A nanobody against an mRNA interferase from Actinomycetota bacterium

Target sequence: MIYRRQVWLVSLDEETIGREQSGTRPALVLSNNDFNSRSNSGLVVIIPITTSIRPMASHVPVKQPEGGLMYDSSIMCEQVKSISTERLIRPFGTVSEATIGKVEEIISVLLELPF

Starting nanobody: EVQLQASGGGLVQAGGSLRLSCAASGRTEEIAVTAWFRQAPGKEREFVTAIGWALGRASYTDSVKGRFTISRDNAKNTVYLEMNSLKPEDTAVYYCATRGGGSSYGPSDPEGWDYWGQGTQVTVSS

Predicted complex (target, then binder):
Amino acid sequence: MIYRRQVWLVSLDEETIGREQSGTRPALVLSNNDFNSRSNSGLVVIIPITTSIRPMASHVPVKQPEGGLMYDSSIMCEQVKSISTERLIRPFGTVSEATIGKVEEIISVLLELPF
Amino acid sequence: EVQLQASGGGLVQAGGSLRLSCAASGRTEEIAVTAWFRQAPGKEREFVTAIGWALGRASYTDSVKGRFTISRDNAKNTVYLEMNSLKPEDTAVYYCATRGGGSSYGPSDPEGWDYWGQGTQVTVSS
């Protein structure tokens, strides 16, 4: 079962271009539980996670062991994307409500959503 | 485990200004958003404004837009509310509150907020 705030190991190998993240890496599930449980689309909305720490306003730092991460990491909110649920390999854990709240703020700015 | 201290209230004449402070202590890493609510005598607690801790994005209820400004000082774990052009209808006990993310409550719903400070009285005389 795929839940919002979970961190999953995902496969992002095919058709990546430019600064897009590729390879097998952790990702945060951002789509809501109703969407995730209704598999009509076979899709999930995620945000990739990197260990390459950069001082970017669109990144949310996460210290290990939060979310089941083995290393201090950053959630790269500017790289939010929809992927096939078939790309989800295994769950790592769940990030805190504080972490998802920071992600929500940044997403709201990037997408010009109400806050 | 988050403790909030609200301060800065007082008595002021209409058209005047006040600055409220909400200092957070304890497990402040649990905070994603800080809000101010207010409660006038005989009324329900109502949302006034909120600020996010990641980028400092602010939102305001319509009746205070252009008069109130919310800000934060990350080094002090403190959120401020600068209230200008005060009106007698702004008279209330002001409460600060904090939350994480992922709430199924709307932002103006008091039930969506995890920790609350003690109130500070603001009284605006005509």

The site lay mainly on the target's helical stretch from Glu97 to Val109 and on its tail, which ends at Phe115. The nanobody's CDR2 backbone hydrogen bonded to target Glu105, CDR1 rested against the helix and tail, and CDR3 met target Glu97 and Glu104. All structures and binding effects were computed, and none was measured in an experiment.

Numbering is sequential along each chain, with no antibody scheme, and residues belong to the nanobody unless assigned to the target. Each variant was made from and compared with the reference, the best design up to that point.

Val33 to Ile with Ser104 to Tyr greatly reduced predicted binding. Val33 had packed against target Phe115, while Ser104 had no steady partner. The variant could not be placed reliably on the target, and the old contacts did not explain so large a loss.

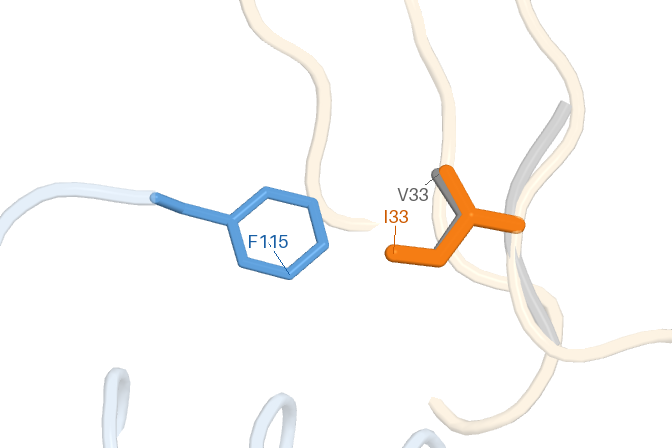
Val33 to Ile beside target Phe115, with the old side chain gray, the new one orange and target residues blue. Each close-up shows one of several predicted models, with close polar atoms joined by dashes; the text counts only contacts that most of the models share.

Ala32 to Leu, Leu55 to Gln and Gly101 to Ala ranked far lower. Leu55 had filled a largely nonpolar patch formed by target Ala57, Ile106 and Val109, which a polar amide would probably suit less well. Ala32, against target Ala98 and Gly101, may have had little room to grow. No dependable complex emerged.

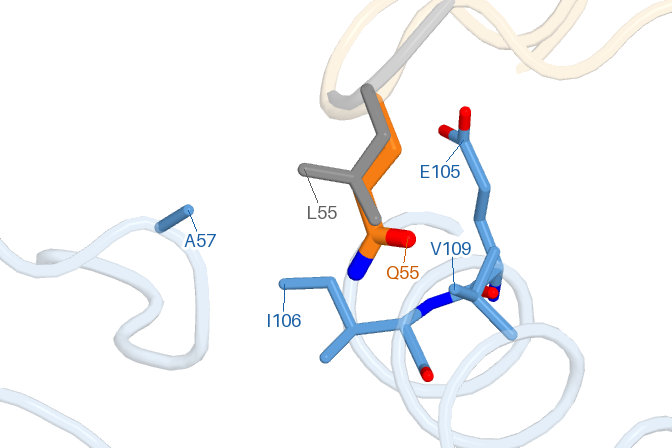
Leu55 to Gln, overlaid on the reference pose, with target Ala57, Glu105, Ile106 and Val109.

The variant with Ile31 to Leu, Ala32 to Pro and Gly101 to Ala was predicted to bind far more weakly. Ile31 had only grazed the target, but Gly101 had made a backbone hydrogen bond with the backbone of target Glu97. Replacing glycine or introducing proline restricts a loop's shape, which may explain why the placement became uncertain.

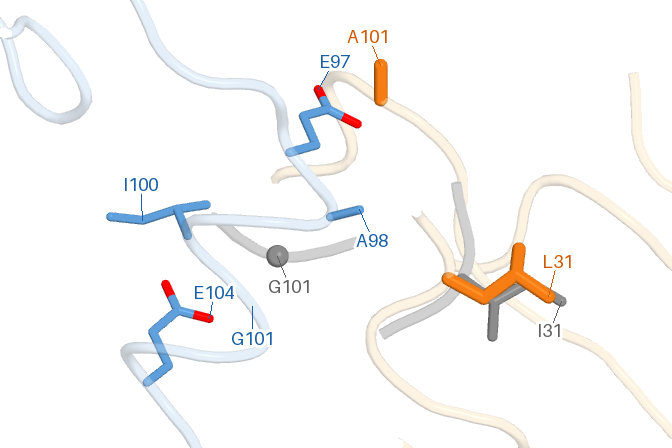
Gly101 to Ala and Ile31 to Leu, overlaid on the reference pose, near target Glu97, Ala98 and Gly101.

With Gly56 to Thr and Arg57 to Lys, predicted binding was sharply reduced. Both positions lost their backbone hydrogen bonds to target Glu105. Lysine still lay against target Val109 and Phe115 and bonded to the backbone of target Leu113, but lost arginine's bonds to target Ser108. A single amino group probably could not replace the broad guanidinium, although the branched threonine may also have disturbed the loop.

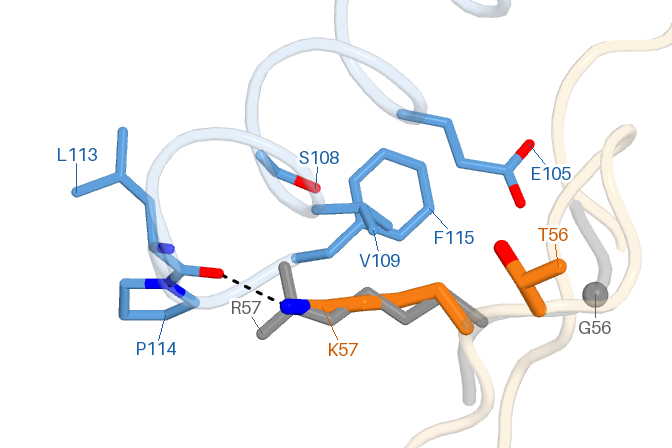
Arg57 to Lys and Gly56 to Thr, with target Glu105, Ser108, Val109, Leu113 and Phe115.

Ala54 to Arg, Leu55 to Tyr and Gly56 to Glu ranked much lower. All three original residues had bonded to target Glu105 through their backbones, and Ala54 had packed against target Lys102 and Ile106. The variant had no reliable position, plausibly because it added bulk and put like charges near target Lys102 and Glu105.

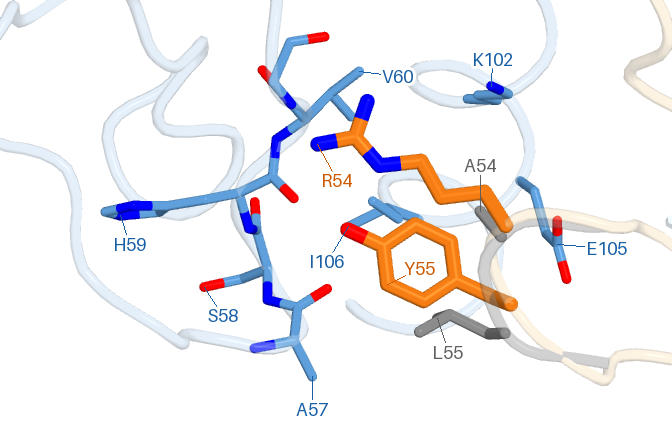
Leu55 to Tyr and Ala54 to Arg, overlaid on the reference pose, near target Ala57, Lys102, Glu105 and Ile106.

Val33 to Ile with Gly52 to Ala gave a variant predicted to bind far worse, with an unresolved placement. Gly52 had brushed target Glu105 and Phe115, and Val33 had packed on the same phenylalanine. Each substitution added just one carbon, and the contacts did not reveal which mattered.

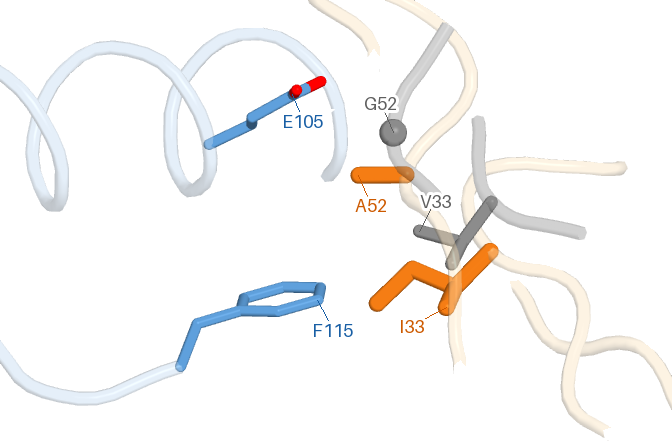
Gly52 to Ala and Val33 to Ile beside target Glu105 and Phe115.

Arg57 to Pro and Gly100 to Lys strongly reduced predicted binding, leaving no trustworthy complex. Proline has neither a backbone NH to offer target Glu105 nor the reach to meet target Ser108 and Leu113, so it probably dismantled arginine's network. Gly100 had only skimmed the target helix.

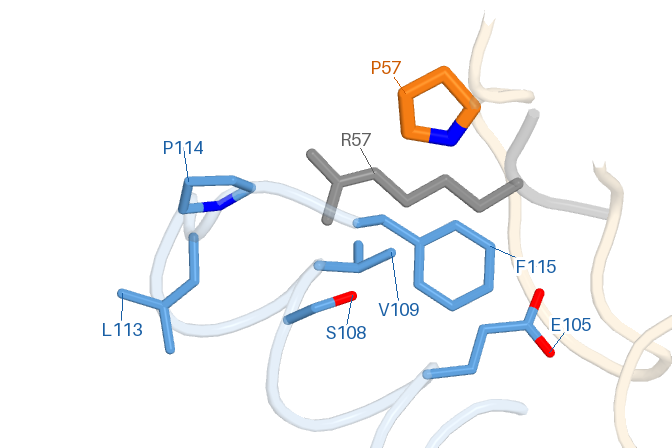
Arg57 to Pro, overlaid on the reference pose, with target Glu105, Ser108, Leu113 and Phe115.

Combining Val33 to Trp, Trp53 to Gln and Arg57 to His gave a variant that ranked lower. Positions 53 and 57 kept their backbone bonds to target Glu105. Trp33 packed against target Glu105 and Phe115, and Phe47, Ala50 and Ser59 also gained contact with that ring. Histidine, however, no longer reached target Ser108, Leu113 or Phe115, a loss the extra packing apparently did not repay.

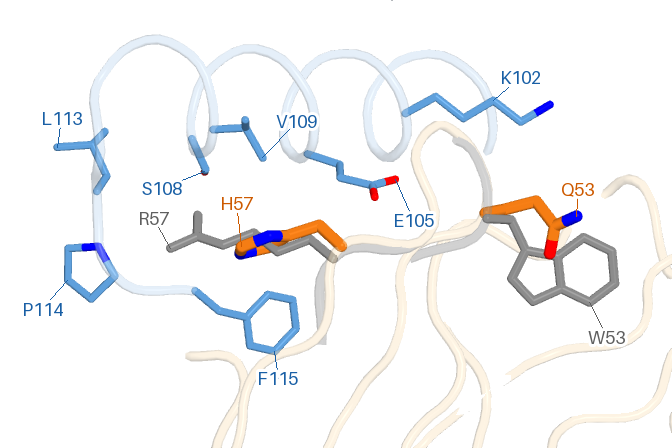
Arg57 to His and Trp53 to Gln near target Lys102, Glu105, Ser108, Val109 and Phe115.

Gly100 to Asp and Gly101 to Leu were together predicted to bind much more weakly. Both glycines had lain by target Glu97. Aspartate may have been repelled there, and leucine may have crowded the backbone hydrogen bond, but the modelled placement was too uncertain to tell.

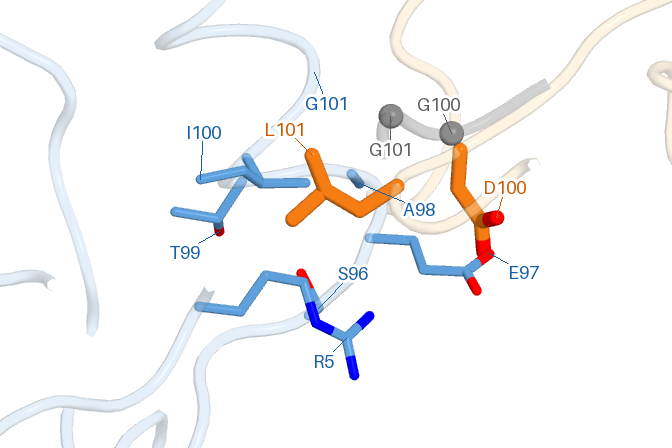
Gly101 to Leu and Gly100 to Asp, overlaid on the reference pose, near target Glu97, Ala98 and Ile100.

After Glu30 to Lys, Ser59 to Trp and Gly100 to Trp, predicted binding was greatly reduced. The original residues had made only light contact, with target Ala98, Phe115 and the start of the helix, respectively. No settled complex was found, perhaps because the indole rings needed more room than these edges offered.

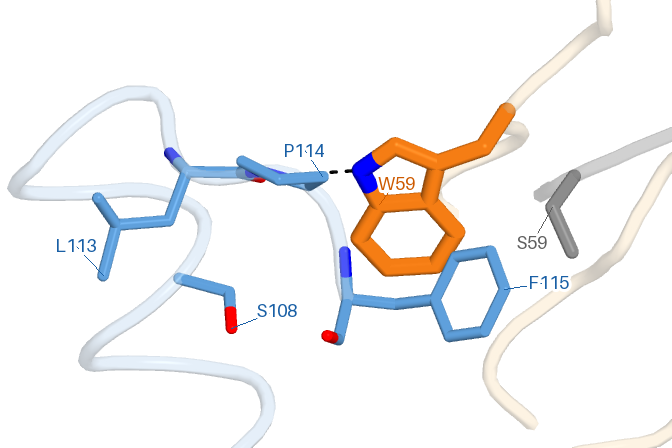
Ser59 to Trp near target Ser108, Leu113, Pro114 and Phe115.

Ala32 to Ile, Arg57 to Gln and Gly102 to Glu ranked far lower, without a dependable placement. Glutamine is shorter than arginine and probably could not span the same partners. Gly102 had made a backbone bond to target Glu104, where another glutamate risked repulsion, and isoleucine added bulk against the helix.

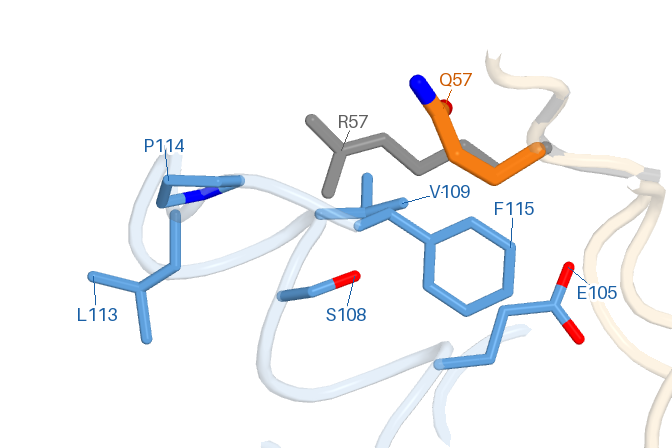
Arg57 to Gln, overlaid on the reference pose, with target Glu105, Ser108, Val109 and Leu113.

Leu55 to Asn, Ser59 to Trp and Asp114 to Arg produced a variant predicted to bind much worse. Removing the like charge of Asp114 near target Glu97 might have helped, but asparagine gave up leucine's nonpolar surface and tryptophan may have crowded the target's tail. Where the variant sat remained unclear.

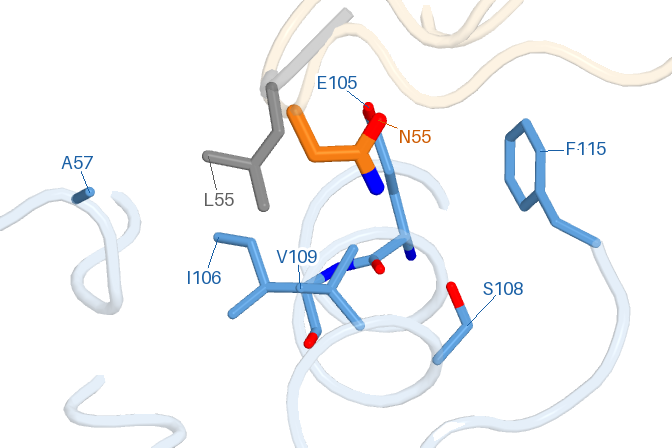
Leu55 to Asn, overlaid on the reference pose, with target Ala57, Ile106 and Val109.

With Gly56 to Ser, Gly102 to Asp and Tyr105 to Arg, predicted binding was improved. Ser56 kept the backbone bond to target Glu105. Asp102 kept its backbone bond to target Glu104 and added salt bridges with target Arg4 and Arg5, which may have outweighed the like charge of that glutamate. Position 105 had no steady contact before or after. No substitution could be credited alone, and all three passed into the new reference.

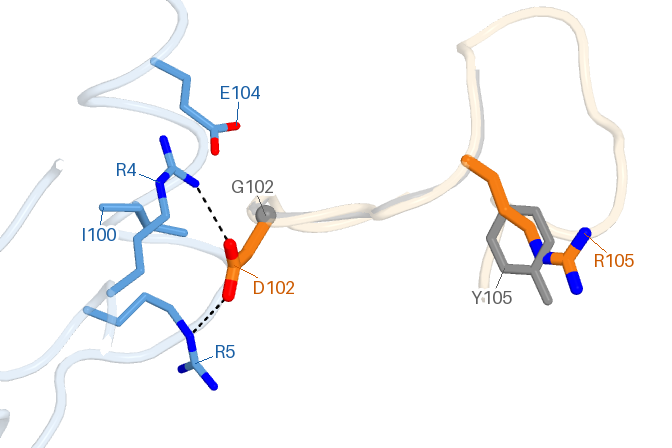
Gly102 to Asp and Tyr105 to Arg, with target Arg4, Arg5, Ile100 and Glu104.

Leu55 to Lys, Arg57 to Leu and Asp102 to Trp ranked far below that reference. The variant could not be positioned with confidence. It put a charge where leucine had met the nonpolar patch and removed the side chains that had bonded to target Ser108, Arg4 and Arg5, any of which could have been costly.

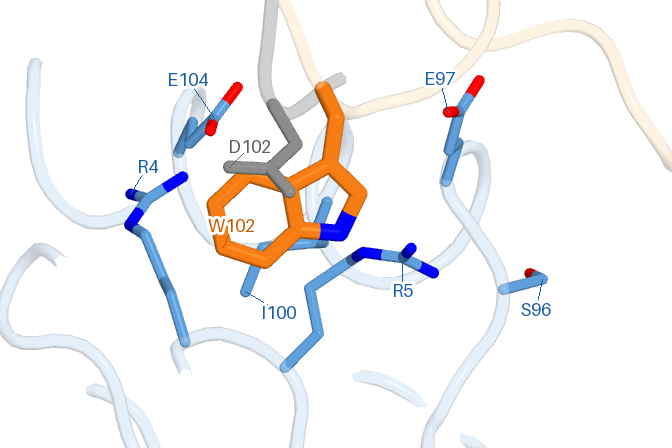
Asp102 to Trp, overlaid on the reference pose, near target Arg4, Arg5 and Glu104.

The variant carrying Ser59 to Thr and Asp102 to Ser was predicted to bind more tightly. Ser102 gave up the salt bridges but bonded to target Glu104 through both backbone and side chain, and Asp114 no longer sat close to target Glu97. Thr59 only brushed target Phe115, losing a bond that Ser59 had made to its backbone in the reference. Relief of charge repulsion may have outweighed these losses, though neither substitution was tested alone. This variant became the reference.

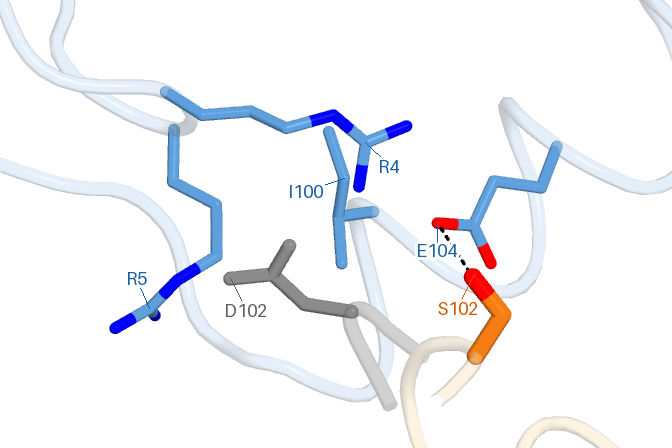
Asp102 to Ser, with target Arg4, Arg5, Ile100 and Glu104.

Glu30 to Pro, Gly52 to Glu and Ser102 to His markedly reduced predicted binding and left the placement in doubt. Histidine removed the hydroxyl that had bonded to target Glu104, while Glu52 probably brought acid and bulk next to target Glu105. Glu30 had been peripheral.

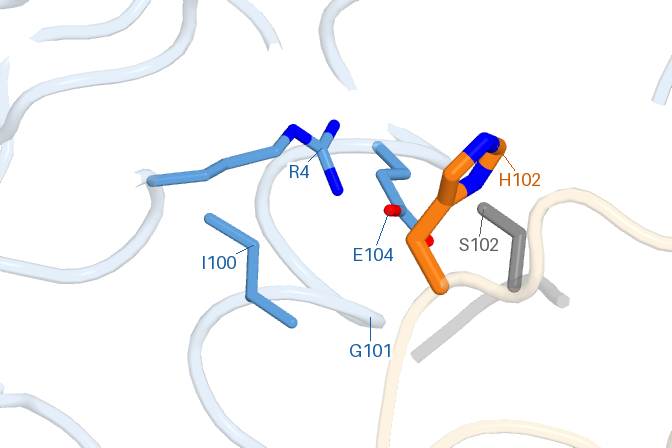
Ser102 to His, overlaid on the reference pose, near target Arg4, Ile100 and Glu104.

Gly100 to Tyr with Gly101 to Asn ranked far lower and yielded no reliable complex. As with the earlier replacements here, side chains may have kept CDR3 from bringing its backbone up to target Glu97.

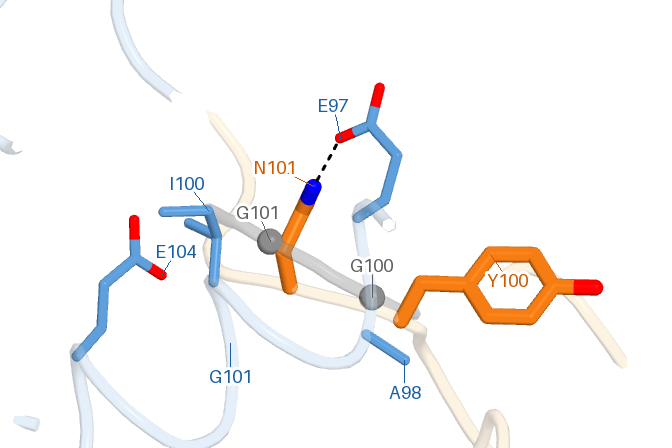
Gly101 to Asn and Gly100 to Tyr near target Glu97, Ala98, Ile100 and Glu104.

The best design overall carried Gly56 to Ser, Ser59 to Thr, Gly102 to Ser and Tyr105 to Arg. It ranked higher than the starting nanobody, and its interface was modelled with confidence.

Final nanobody: EVQLQASGGGLVQAGGSLRLSCAASGRTEEIAVTAWFRQAPGKEREFVTAIGWALSRATYTDSVKGRFTISRDNAKNTVYLEMNSLKPEDTAVYYCATRGGSSSRGPSDPEGWDYWGQGTQVTVSS

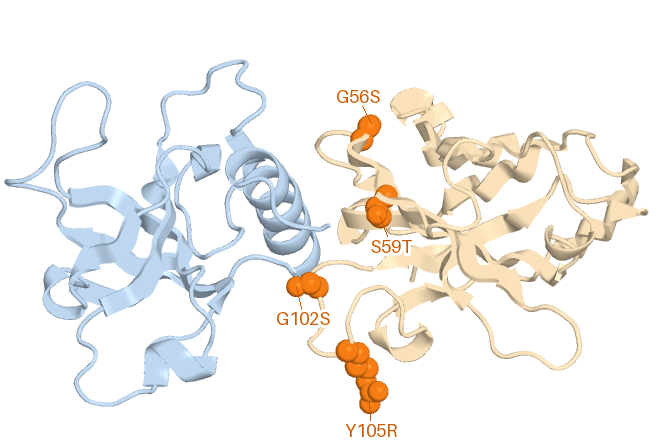
The final complex, with the target pale blue, the nanobody pale orange and side chains that differ from the start as orange spheres.

Because substitutions always came in groups, preferences at single positions remained inferences. The predictions favored a CDR2 backbone, from position 53 to 57, that hydrogen bonded to target Glu105, with small residues at 52, 54 and 56. They favored leucine at 55 for the nonpolar patch, and arginine at 57 to reach target Ser108, Leu113 and Phe115. Compact Ala32 and Val33 suited the helix and tail. In CDR3 they favored glycine at 100 and 101, by target Glu97, and a short polar residue at 102, with serine meeting target Glu104 in the best design. The changes to avoid, by these predictions, were polar or charged residues at 55, any of the tested replacements for Arg57, and bulky side chains where the loops ran close to the helix.